# Fitting a minibinder to the strands and loops of a Nudix hydrolase

The surface this binder covers is a group of strands bearing hydrophobic side chains, bordered by loops with several acidic residues. It belongs to a Nudix hydrolase domain-containing protein from Corynebacterium, and the binder is a helical miniprotein of 67 residues. Every structure here is computed rather than measured, as is every verdict on whether a swap helps, hurts or preserves binding.

Target sequence: MSENPTSPSSTADISEIVAIVLRDTHGRVLVIRATSTPEFVLPFGSIDTTIDPARAAQLIAHEAVRAVIDMSKLRRLATYVSSAANGAPETIHAHVYVYEEEISVAHPDKEIAELAWVDPAAPDVEIAPLLKERVFPAL

Starting binder: GYSAEELFRRLKAADPSASPNRIERAFRRALRALLRAGLVSEEEAEEIRREFRRLWLEEVAPFWRGR

Computed backbone of the complex, before any changes:
Amino acid sequence: MSENPTSPSSTADISEIVAIVLRDTHGRVLVIRATSTPEFVLPFGSIDTTIDPARAAQLIAHEAVRAVIDMSKLRRLATYVSSAANGAPETIHAHVYVYEEEISVAHPDKEIAELAWVDPAAPDVEIAPLLKERVFPAL
Amino acid sequence: GYSAEELFRRLKAADPSASPNRIERAFRRALRALLRAGLVSEEEAEEIRREFRRLWLEEVAPFWRGR
Repeated sequence: MSENPTSPSSTADISEIVAIVLRDTHGRVLVIRATSTPEFVLPFGSIDTTIDPARAAQLIAHEAVRAVIDMSKLRRLATYVSSAANGAPETIHAHVYVYEEEISVAHPDKEIAELAWVDPAAPDVEIAPLLKERVFPAL
Repeated sequence: GYSAEELFRRLKAADPSASPNRIERAFRRALRALLRAGLVSEEEAEEIRREFRRLWLEEVAPFWRGR
């Protein structure tokens, strides 16, 4: 079905986000969490539907963790569609990109986000279900 | 004074059905307007952006719990 987000009634707006898989030299994946939430997720941000998602991924890497990446080394993994919560009408369209080069530097604002580097096969922190059950198995 | 929490609250109240993406766009427009009007400094604006990022992450976090 086409991307037709509008509906005449109470259909909730769709949230379009871009998220990026960044790895270190040990193959661990960079994950973040907001200080008030228990689960770690990928670095992510909203997209303006008028810009290229790969460009959005580059901007989000810099905004979220100050990583400077080369767009030519991004690979689109998949788009994941998820409800915000059980029974909620809102959905996320999460466009996930993988960066094909290792990084060693990431700088979140520690007052708003916590970083961790995790083995996607055996994460040692609480990982959100979408990431744990869908994204990590596809890496 | 202007704070990210006050702006976030006011934007949600103005459009209760707004997606997190639409709220973020409205926030960016509002902050630019405050800067152009001289109502906040660049330093204050940077602090407001940082705090908004935190609130926005919290707003979107539940979506990652879906299946």

Each mutant is built on the baseline, the best design so far, and compared with it. Swaps always refer to the binder.

## The polar edges

The swap p.Arg50Asn changes a helix 3 arginine that lies against target Ile112 and forms a salt bridge with target Asp109. The modelled interaction gets weaker, and the mutant cannot be placed reliably. Short, neutral asparagine probably cannot replace the charge pair.

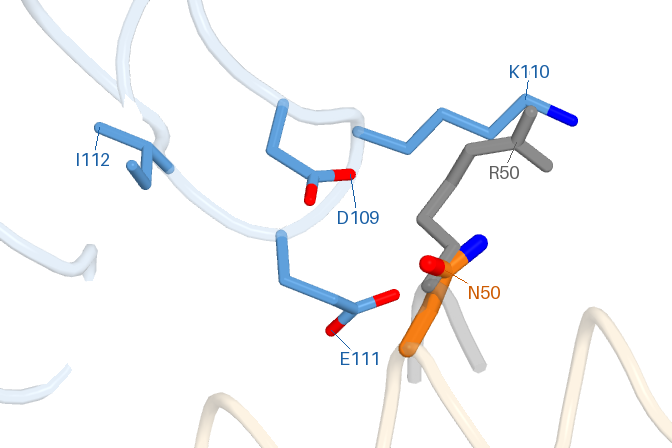
The p.Arg50Asn site near target Asp109 and Ile112, with the old side chain gray, the new one orange and target residues blue. Throughout, dashed lines are the polar contacts of just the one model drawn; the discussion ignores those that don't recur across predictions.

In helix 2, p.Glu24Arg replaces a glutamate hydrogen-bonded to target Ser46. This mutant underperforms in silico. Its position on the target is uncertain, though losing a hydrogen-bond acceptor is a plausible cause.

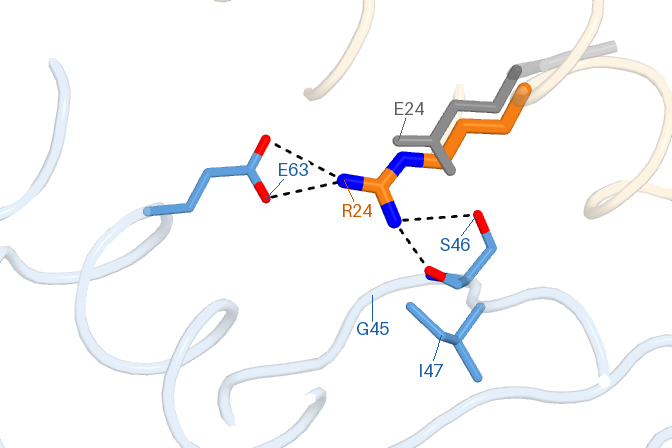
The p.Glu24Arg swap beside target Ser46 and Glu63.

Binder Arg53 donates a hydrogen bond to the backbone of target Phe44, and p.Arg53Ile makes it hydrophobic. The result is expected to be a weaker binder. No dependable complex emerges, perhaps because isoleucine's side chain cannot supply that bond.

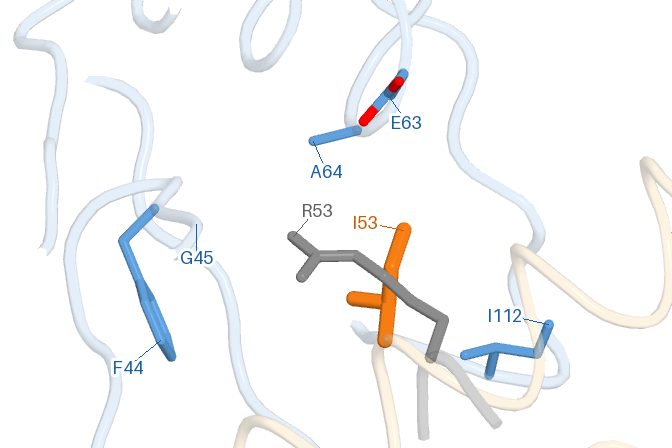
The p.Arg53Ile swap with target Phe44, Glu63 and Ile112.

With p.Glu58His, a ring replaces the helix 3 glutamate that touches and hydrogen-bonds to target Ser36. The modelled interaction weakens and the docking becomes doubtful. Histidine may lack the reach or geometry this loop serine needs.

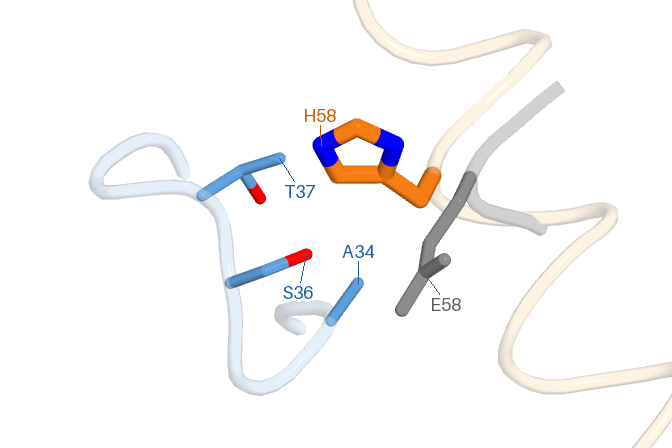
The p.Glu58His swap near target Ser36 and Thr37.

## The C-terminal end and the strand face

Next, p.Trp64Ile alters a tryptophan nestled among target Ile17, Ala19, Val41, Leu42, Phe44 and Leu130, with a backbone hydrogen bond to Leu130. The mutant underperforms in silico and has no trustworthy placement. Isoleucine is hydrophobic too, but probably too small for this broad pocket.

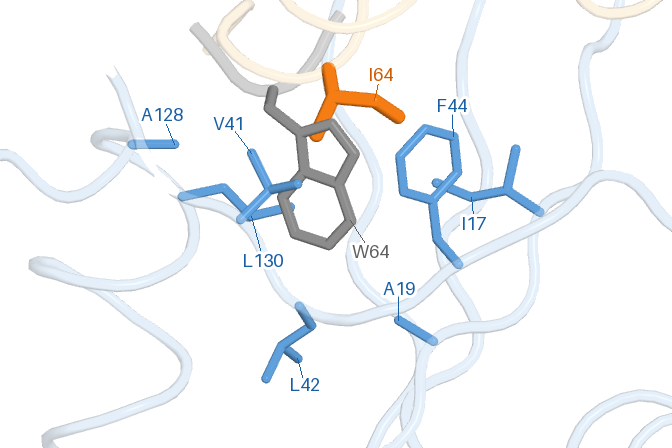
The p.Trp64Ile swap among target Ile17, Val41, Leu42, Phe44 and Leu130.

The terminal swap p.Arg67Ile removes a side chain that touches target Pro129 and pairs with target Glu133, while its backbone bonds to target Arg134. A weaker binder is expected. The binding arrangement is unresolved, so the missing salt bridge is only a tentative explanation.

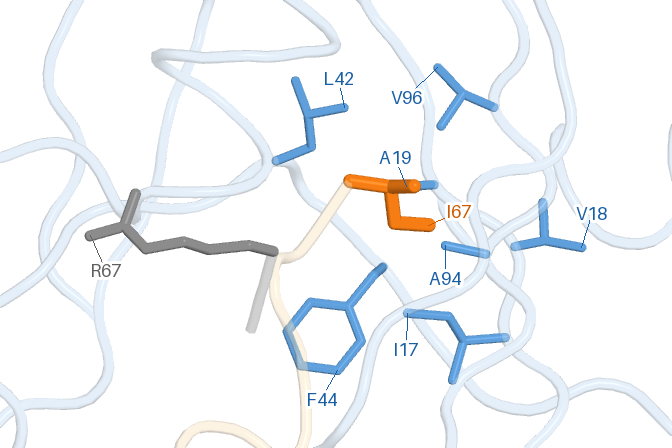
The p.Arg67Ile mutant laid onto the earlier design's pose, with target Ile17, Leu42 and Phe44.

Binder Val60, in helix 3, touches only target Phe44, and p.Val60Met lengthens it. The modelled interaction gets stronger, making this the baseline. Methionine keeps Phe44 and reaches target Ile17 and Ile92, apparently bridging hydrophobic strand residues that valine cannot span. Elsewhere, binder Trp64 gains target Leu131, while binder Ser19 loses its hydrogen bonds to target Asp13.

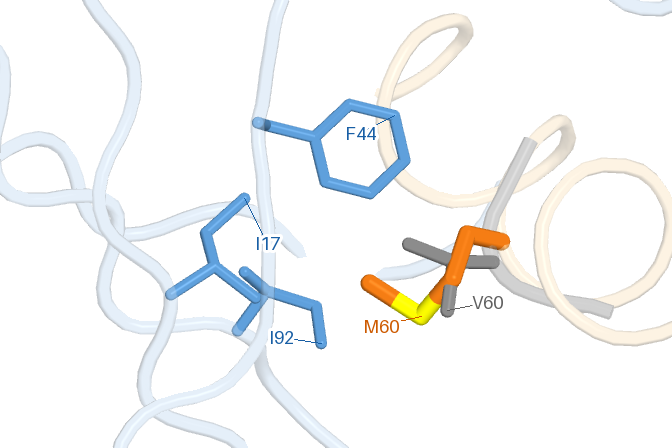
The p.Val60Met swap with target Ile17, Phe44 and Ile92.

## Helix 2 and the surrounding loops

On the Met60 baseline, p.Glu24Arg again replaces the hydrogen-bond partner of target Ser46. It underperforms in silico. Arginine forms a salt bridge with target Glu63, but the Ser46 bond goes, as does the bridge from binder Arg50 to target Asp109. The new pair seems not to repay those losses.

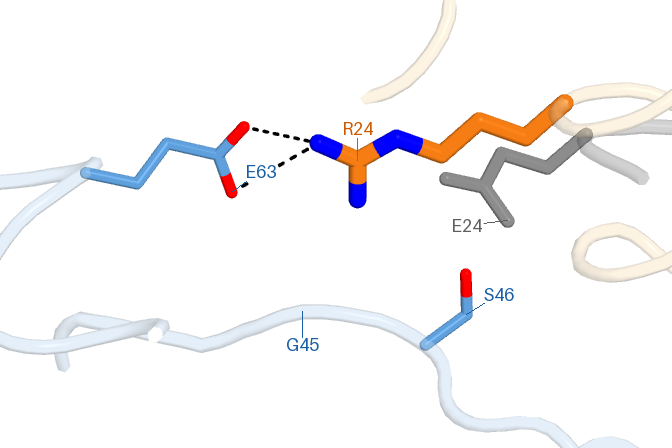
The p.Glu24Arg swap with target Gly45, Ser46 and Glu63.

Near the end of helix 3, p.Arg65Leu changes an arginine that rests on target Pro129 and forms a salt bridge with target Glu39. This is expected to be a much weaker binder. The model finds no convincing fit, and the lost charge pair is a likely contributor.

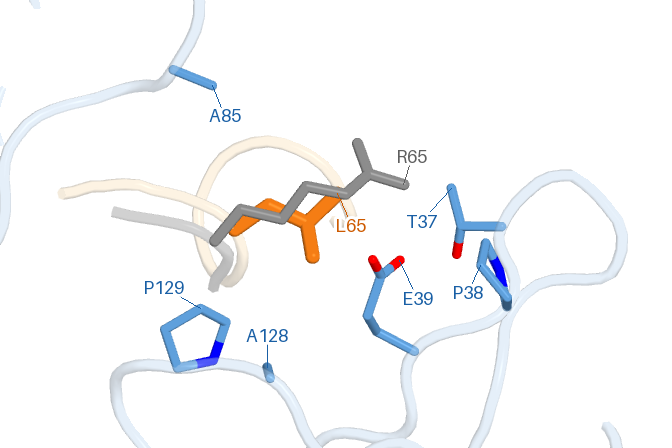
The p.Arg65Leu swap near target Glu39 and Pro129.

The swap p.Asn21Val replaces a helix 2 asparagine that touches target Ser15 and Ser46 and hydrogen-bonds to the backbone of target Glu16. It outperforms the baseline in silico and is carried forward. Valine keeps Ser15 and meets target Ile17 and Ile92, suggesting that hydrophobic contact is worth more here than the hydrogen bond. Binder Trp64 loses target Leu131.

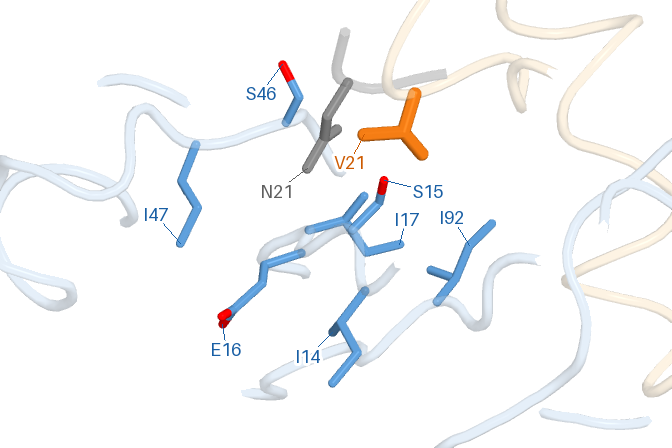
The p.Asn21Val swap with target Ser15, Glu16, Ile17 and Ile92.

Next door, p.Arg22Asn shortens an arginine salt-bridged to target Asp13. The modelled interaction gets weaker. Asparagine makes no lasting contact, and binder Ser19 loses its backbone bond to target Glu90. These acidic loops probably favor a long, positive side chain.

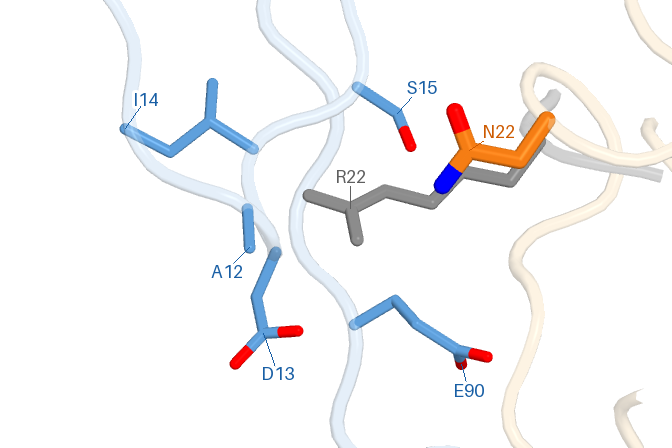
The p.Arg22Asn swap near target Asp13 and Glu90.

## Along helix 3

With p.Met60Trp, a large ring system replaces the methionine spanning target Ile17, Phe44 and Ile92. The mutant is expected to be a weaker binder. Tryptophan touches the same residues, but binder Arg54 loses target Ile112, binder Trp56 loses target Ser46, and the Ser19 backbone bond to target Glu90 goes. Although binder Val21 gains Ser46, the rigid bulk may unsettle the overall fit.

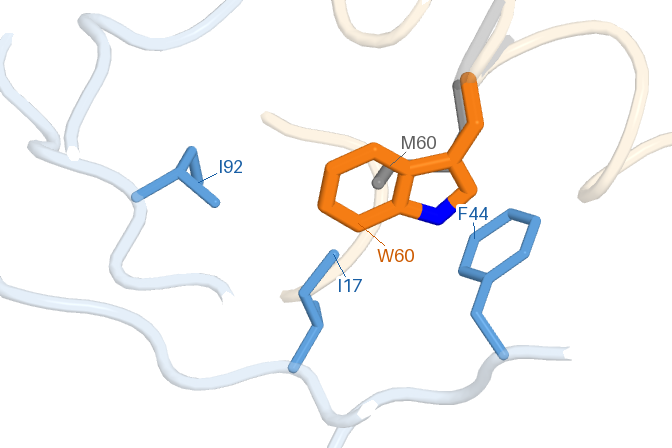
The p.Met60Trp swap against target Ile17, Phe44 and Ile92.

Now on the baseline carrying Val21 and Met60, p.Arg65Leu again removes the arginine contacting target Glu39 and Pro129. The modelled interaction gets far weaker. Leucine touches target Glu39 and Ala128 but cannot pair with the acid, which likely explains both results for this swap. Binder Arg53 gains a bridge to target Glu63, while binder Ser19 loses its backbone bond to target Glu90.

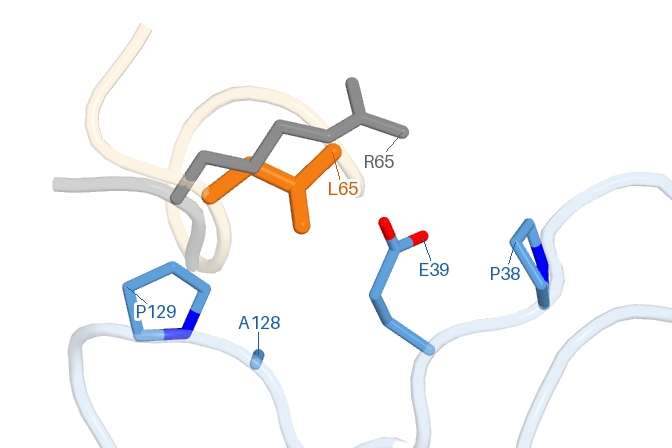
The p.Arg65Leu swap with target Glu39, Ala128 and Pro129.

The double swap p.Arg54Lys + p.Leu57Met changes an arginine touching target Ile112 and a leucine touching target Phe44. It outperforms in silico, and both swaps join the baseline. Lysine keeps Ile112, while methionine adds target Ile32, Arg33 and Ala34 to Phe44. That wider coverage could explain the gain, but neither swap is tested alone.

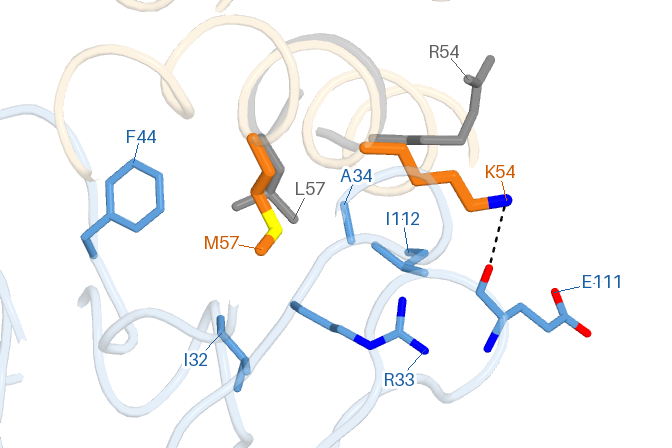
The p.Arg54Lys + p.Leu57Met swaps with target Ile32, Ala34, Phe44 and Ile112.

Then p.Met57Phe puts a ring in place of the methionine lying across target Ile32, Arg33, Ala34 and Phe44. The modelled interaction weakens. Phenylalanine keeps only Ile32 and Phe44, perhaps being too stiff to follow the strand. Helix 3 gains contacts elsewhere, but binder Val21 loses target Ile17, and binder Arg22 loses a salt bridge it now has with target Glu90.

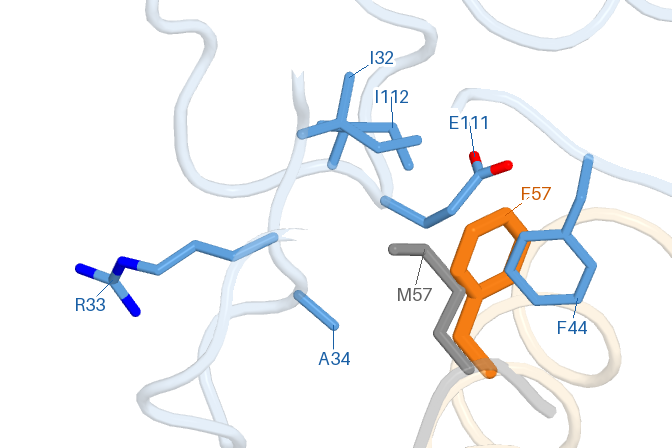
The p.Met57Phe swap with target Ile32, Arg33, Ala34 and Phe44.

## Around target Phe44 and Ser46

Binder Trp56 lies over target Phe44, Gly45 and Ser46, and p.Trp56Phe trims its ring system. This mutant is expected to be a stronger binder and becomes the baseline. Phenylalanine touches only Phe44, so the contacts do not explain the gain. A smaller ring may simply sit more comfortably.

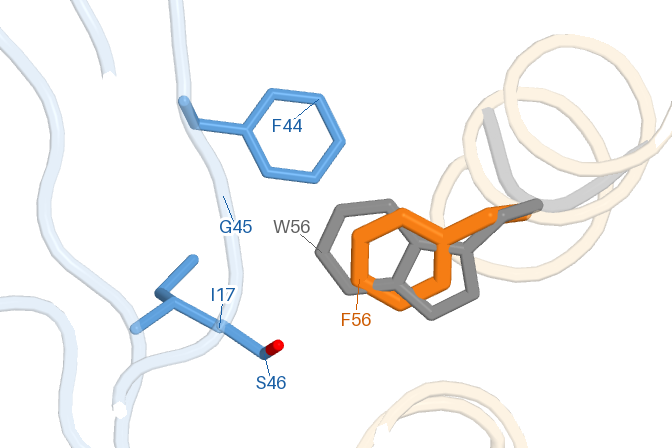
The p.Trp56Phe swap beside target Phe44, Gly45 and Ser46.

In helix 2, p.Val21Phe enlarges the valine resting on target Ser15, Ile17 and Ile92. It underperforms in silico. The ring retains these neighbors and adds target Ser46, but the salt bridges from binder Arg22 to target Glu90 and from binder Arg28 to target Glu63 disappear. The extra bulk may displace the helix.

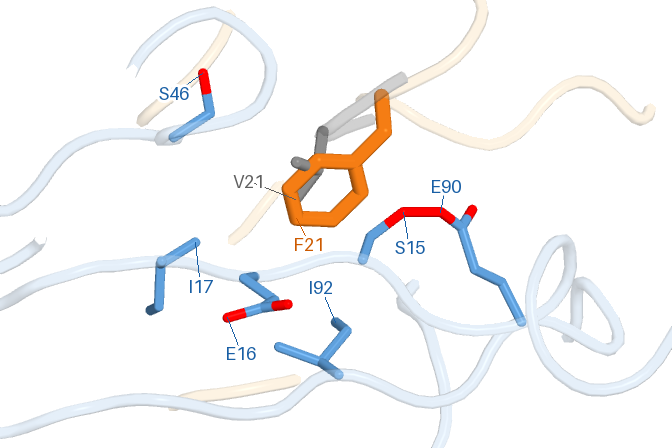
The p.Val21Phe swap with target Ser15, Ile17, Ser46 and Ile92.

The pair p.Phe56Gly + p.Gly66Asp removes the ring against target Phe44 and adds a side chain to a loop glycine that only grazes target Ser82. A much weaker binder is expected. Gly56 holds no persistent contact, while Asp66 hydrogen-bonds to Ser82. Lost hydrophobic contact and a glycine within a helix are plausible causes, but the two swaps' effects cannot be separated.

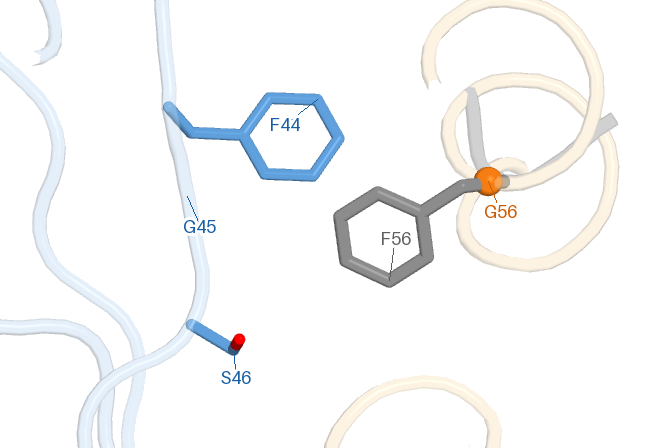
The p.Phe56Gly swap near target Phe44, Gly45 and Ser46.

## The interface as a whole

The best design carries p.Asn21Val + p.Arg54Lys + p.Trp56Phe + p.Leu57Met + p.Val60Met. It is expected to be a far stronger binder than the start, and its interface is predicted with confidence.

Final binder: GYSAEELFRRLKAADPSASPVRIERAFRRALRALLRAGLVSEEEAEEIRREFRKLFMEEMAPFWRGR

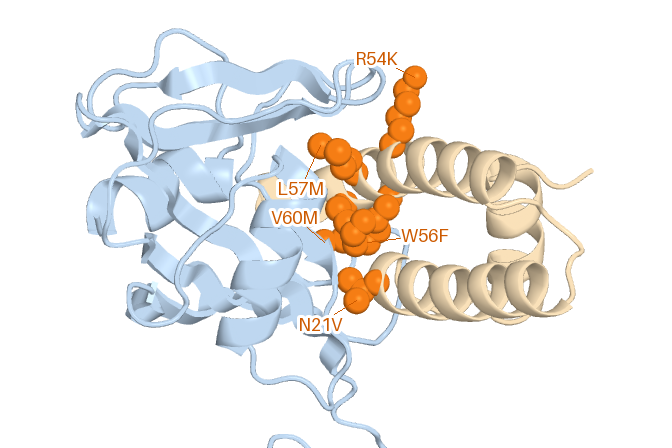
The final complex, with the target pale blue, the binder pale orange and side chains that differ from the start as orange spheres.

The predictions favor a closely fitted hydrophobic center over target Ile17, Phe44 and Ile92. On the binder, that means compact valine at 21, phenylalanine at 56, flexible methionine at 60 and a large tryptophan at 64. Methionine also appears to suit 57, though its gain is shared with Lys54.

Around that center, they favor long polar side chains. Binder Arg65 pairs with target Glu39, Arg50 with target Asp109 and Glu111, and Arg22 with target Glu90. Binder Glu24 and Glu58 hydrogen-bond to target Ser46 and Ser36 respectively, and arginine is preferred over isoleucine at 53 and 67.

The changes to avoid, by these predictions, are neutralizing those arginines, especially Arg65, reversing the charge at 24, shrinking Trp64, and placing bulky aromatic rings at 21, 57 or 60.